# A nanobody interface on an AsnC-type protein

The target is an HTH AsnC-type domain-containing protein from Subtercola, and the sequence shown may be one domain of it. The site spans two helical stretches and their neighbouring loops, mixing nonpolar surface with acidic side chains. All structures and binding changes here come from a prediction model, and none is measured.

Target sequence: MKKRSLFSAKIAAGFEGPEVGLDGKDVALLRELARDSRQSQRALSRKVGMSPPAVAKRLSRFERTGVVKQYSVSIDWSRLGLGVIAVVNITLAPEADRQCTIEALGELPELEQLTIVTGRYDLTARFRVSDQPHLRELILERVPALPGILRTETLLGLGTVDTDDFASRMFETYPEGAELGAVPAI

Starting nanobody: QVQLQESGGGLVQPGGSLRLSCAASGRTFGTLYISWFRQAPGKEREFVATAVVVIDKIFYADSVQGRFTVSRDNAKNTVYLQMNSLKPEDTAVYYCAITIRLSDGSTETYWGQGTQVTVSS

Residues are numbered sequentially along each chain, without an antibody numbering scheme. Every substitution is in the binder, and each design is compared with its parent, the best design so far.

## The loops facing the site

Design 1 is Y33F/F59W/R101V. In the parent, Y33 of CDR1 rests on target A145, L146 and P147, F59 of CDR2 covers target C100, E103 and A104, and R101 of CDR3 forms a salt bridge with target E141. With these substitutions in place, the target is predicted to be engaged far worse. No reliable pose emerges. Valine cannot pair with glutamate, but the altered rings may also contribute.

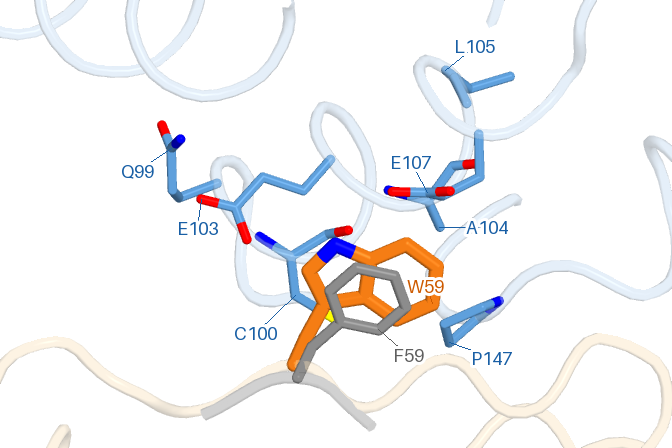
F59W laid onto the parent's pose near target C100, E103 and A104, with the old side chain gray, the new one orange and the target blue. Only one of the repeated predictions is pictured each time, with dashes for its possible hydrogen bonds; the text goes by what most predictions agree on, which may be fewer bonds.

Design 2, L32N/Y33A/R101I, changes the same tyrosine and arginine along with CDR1 residue L32, which touches target A145. This variant is predicted to bind far less tightly than the parent, and its placement is uncertain. Losing both nonpolar cover and a charge pair is a plausible cause.

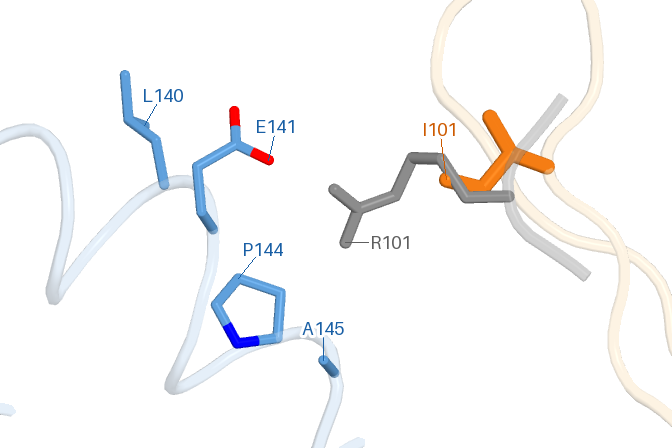
R101I laid onto the parent's pose beside target L140, E141, P144 and A145.

Design 3, V54I/I55S/F59L, lies wholly in CDR2. V54 meets target R142 and A145, I55 meets target A104, E107 and L146, and F59 lies against the helix bearing target C100. The change sharply decreases predicted affinity and leaves no dependable pose. Serine and leucine probably fill less of the space between the proteins.

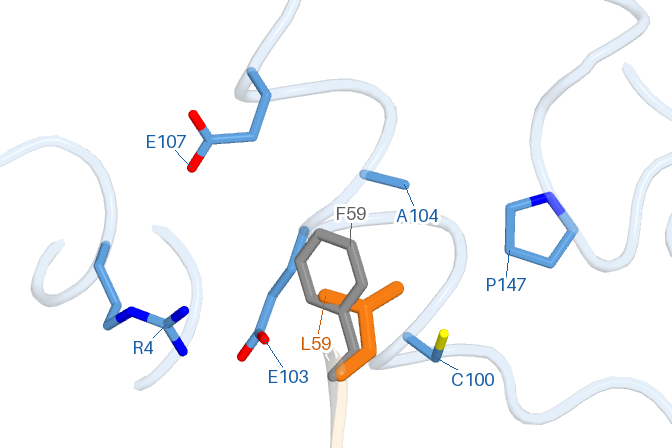
F59L laid onto the parent's pose near target C100, E103 and A104.

## The margins of the interface

Design 4 is G30N/I34V/E108G, with two substitutions in CDR1 and one in CDR3. None of the original residues touches the target steadily. With the three in place, modelled engagement is better, and this design becomes the parent. The new residues make no steady contact either, so direct contacts do not explain the gain. Altered loop shape, or less negative charge near an acidic site, might contribute.

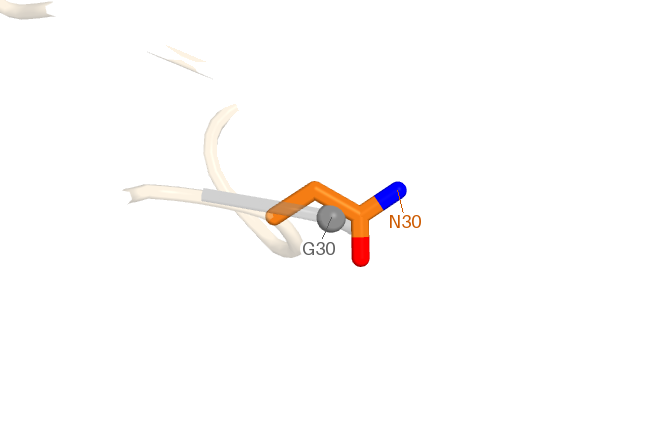
G30N, with no target residue close enough to be drawn.

Design 5, V53K/I58T/T109F, changes two CDR2 residues and one in CDR3, all without steady target contacts. The variant is expected to bind far less tightly than the parent. F109 now reaches target E95, while K53 and T58 stay clear. Binder Y33 gains a hydrogen bond to the backbone of target G148 but loses target A145, and binder V52 gains contact with target L146. The shifts suggest that the binder sits differently, and they show that added contacts need not improve a prediction.

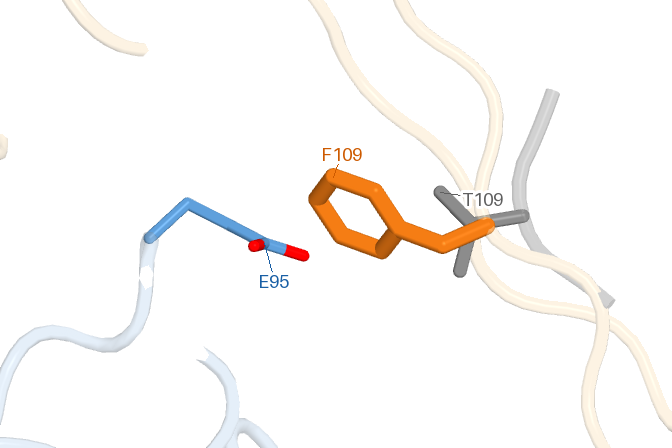
T109F beside target E95.

## The centre of the interface

Design 6 is Y33I/F59Y/R101G. Y33 and F59 cover the same patches as at the start, and in this parent R101 supplements its salt bridge with hydrogen bonds to the backbone of target L140 and E141. The change greatly lowers predicted affinity, and the model cannot place the binder with confidence. Glycine has no side chain to supply those interactions, and isoleucine lacks the flat face of tyrosine.

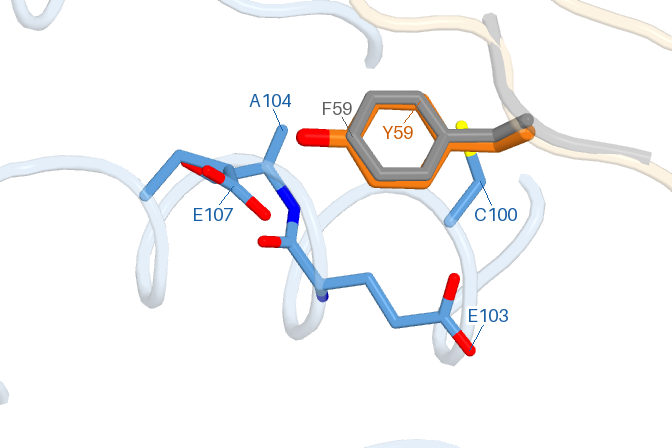
F59Y laid onto the parent's pose near target C100, E103, A104 and E107.

Design 7, L32Y/Y33V/F59M, replaces both CDR1 residues over target A145 and the ring over target C100, E103 and A104. Computed engagement is far worse, with no settled pose. R101 is retained, so the arginine alone appears insufficient when the surrounding packing changes.

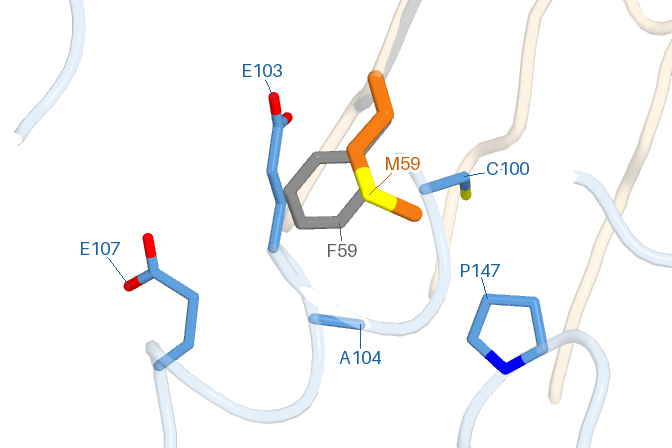
F59M laid onto the parent's pose near target C100, E103 and A104.

Design 8, Y33D/I55W/R101I, alters the two residues that share target L146 and the arginine paired with target E141. It is predicted to bind much less tightly and yields no trustworthy complex. Aspartate brings charge to a nonpolar patch, tryptophan may crowd the helix, and isoleucine cannot form a salt bridge.

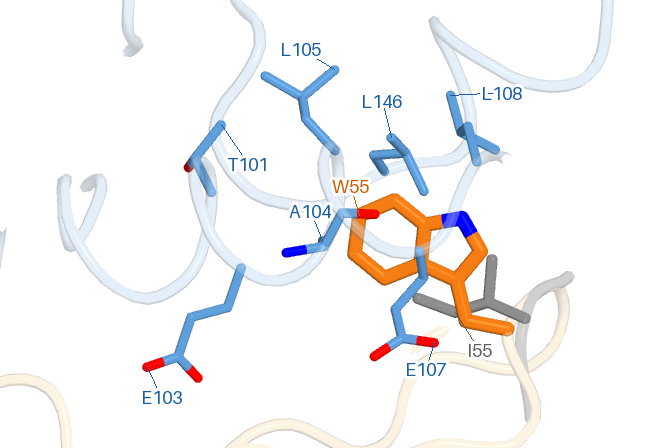
I55W laid onto the parent's pose among target A104, E107, L108 and L146.

Design 9 is Y33L/V54T/I55W. Together, the original residues cover target A104, E107, R142 and A145 through P147. The change strongly reduces expected affinity, and the pose is unresolved. Leucine and tryptophan are both hydrophobic, which suggests that shape matters too, although the polar threonine could share the blame.

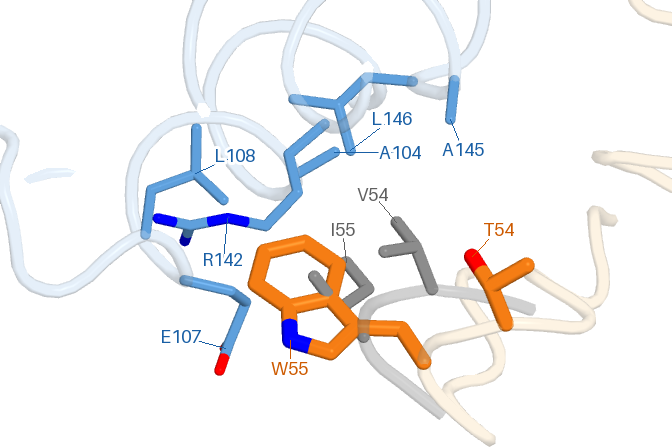
I55W and V54T laid onto the parent's pose near target A104, R142, A145 and L146.

Design 10, L32F/I55T/R101M, changes residues that meet target A145, A104 and E141, respectively, among others. With these in place, the target is predicted to be engaged far worse, and no convincing pose is found. Methionine offers some of arginine's length without its charge, while threonine keeps isoleucine's branching with less nonpolar surface. Either loss could matter.

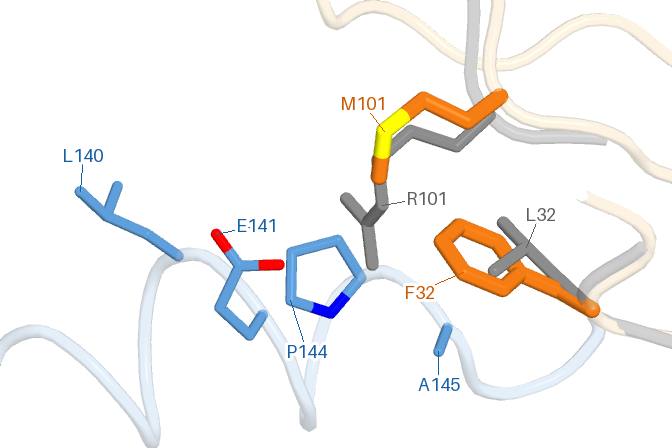
R101M and L32F laid onto the parent's pose beside target L140, E141, P144 and A145.

## CDR2 and its neighbours

Design 11 is V53K/V54M/I58T. Of the original residues, only V54 makes steady contact, with target R142 and A145. This variant is predicted to bind more tightly and becomes the parent. M54 keeps both contacts and adds target L146, as suits a longer, flexible nonpolar side chain. Binder framework residues F37 and W111 also gain contact with target E95, while K53 and T58 remain off the target. Design 5 shares V53K/I58T, so the contrast suggests that V54M helps, T109F harms, or both. Neither is tested alone.

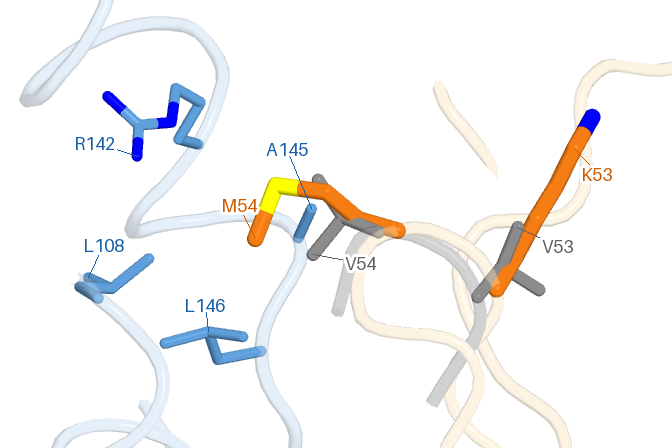
V54M and V53K near target L108, R142, A145 and L146.

Design 12, L32I/Y33F/F59Q, revisits the CDR1 pair over target A145 and the ring over target C100, E103 and A104. Predicted affinity falls steeply, and the binder's position is uncertain. The CDR1 changes are chemically modest, but glutamine replaces a broad nonpolar face with an amide, which may suit that helix poorly.

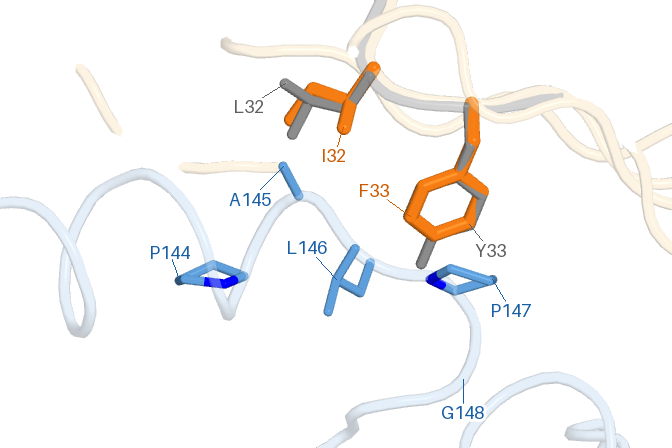
Y33F and L32I laid onto the parent's pose near target A145, L146 and P147.

Design 13 is I55K/K57R/R101K. I55 and K57 both touch target E107, and R101 lies against target E141 while forming its salt bridge and backbone hydrogen bonds. Modelled engagement is far worse, without a reliable pose. Positive charge alone seems inadequate: lysine at 101 lacks arginine's spread of hydrogen-bond donors, and lysine at 55 would bring charge near target A104 and L146.

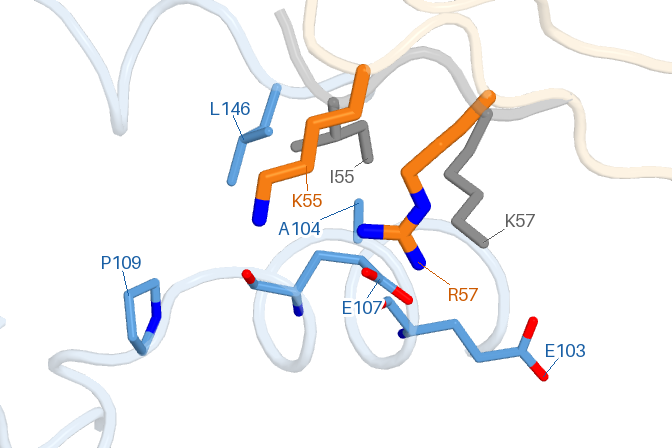
I55K and K57R laid onto the parent's pose near target A104, E107 and L146.

Design 14, K57I/F59R/T107H, replaces the lysine beside target E107, the ring beside target C100, and a CDR3 threonine that only grazes target P144. It is expected to bind far less tightly, and the model settles on no pose. Isoleucine removes a charge near a glutamate, and arginine may be a poor substitute for aromatic packing even with target E103 nearby.

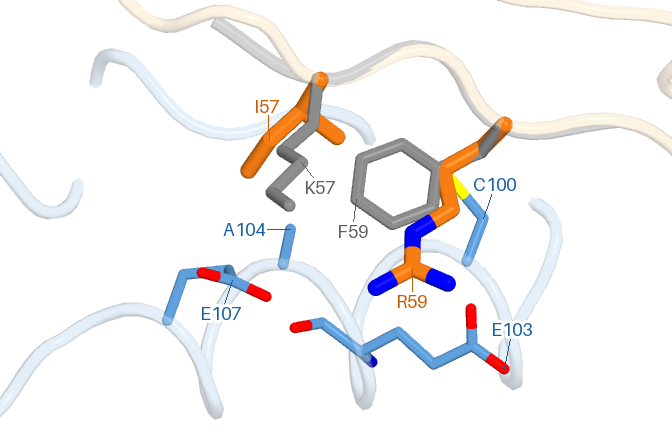
F59R and K57I laid onto the parent's pose near target C100, E103, A104 and E107.

Design 15, Y33F/I55R/F59P, changes the residues covering target A145 through P147 and the helix around target A104. The change causes a large drop in predicted affinity and gives no credible pose. Proline may distort the binder's backbone, and arginine places charge against a partly nonpolar surface.

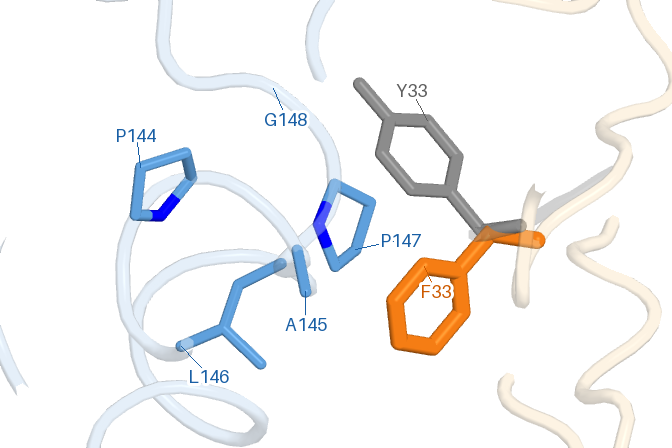
Y33F laid onto the parent's pose near target A145, L146, P147 and G148.

## The interface as a whole

Design 11 is the best overall, carrying G30N/I34V/E108G and V53K/V54M/I58T. Its interface is modelled with confidence, and it is predicted to bind far better than the starting nanobody.

Final sequence: QVQLQESGGGLVQPGGSLRLSCAASGRTFNTLYVSWFRQAPGKEREFVATAVKMIDKTFYADSVQGRFTVSRDNAKNTVYLQMNSLKPEDTAVYYCAITIRLSDGSTGTYWGQGTQVTVSS

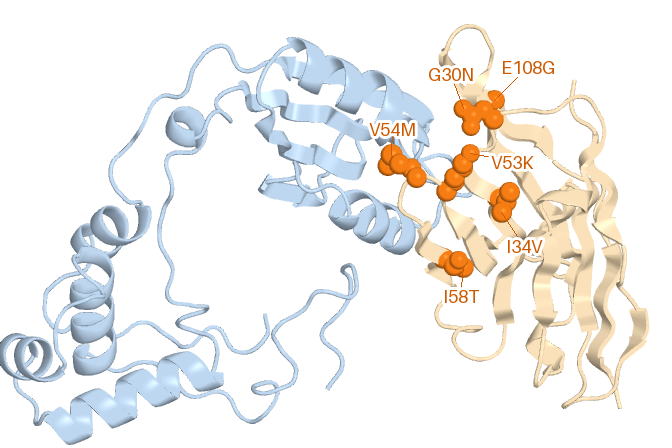
The final complex, with the target pale blue, the binder pale orange and side chains that differ from the start shown as orange spheres.

The predictions favor close nonpolar cover of target A145, L146 and P147, supplied by binder L32, Y33, T50, V52 and a flexible M54. Along the helix from target C100 to E107, they favor an aromatic F59 and a branched, nonpolar I55, with K57 beside the glutamate. At target E141, they favor binder R101, which combines a salt bridge with backbone hydrogen bonds. Binder framework aromatics complete the surface, with F47 against target D97 and C100, and F37 and W111 against target E95.

The predictions argue against replacing Y33, I55, F59 or R101, since every design that does so fares far worse, even when some of its substitutions are conservative. These changes always come in groups, so no one residue is proven essential. The favored approach is to preserve this core, keep new charges away from its nonpolar patches, and vary the residues around it.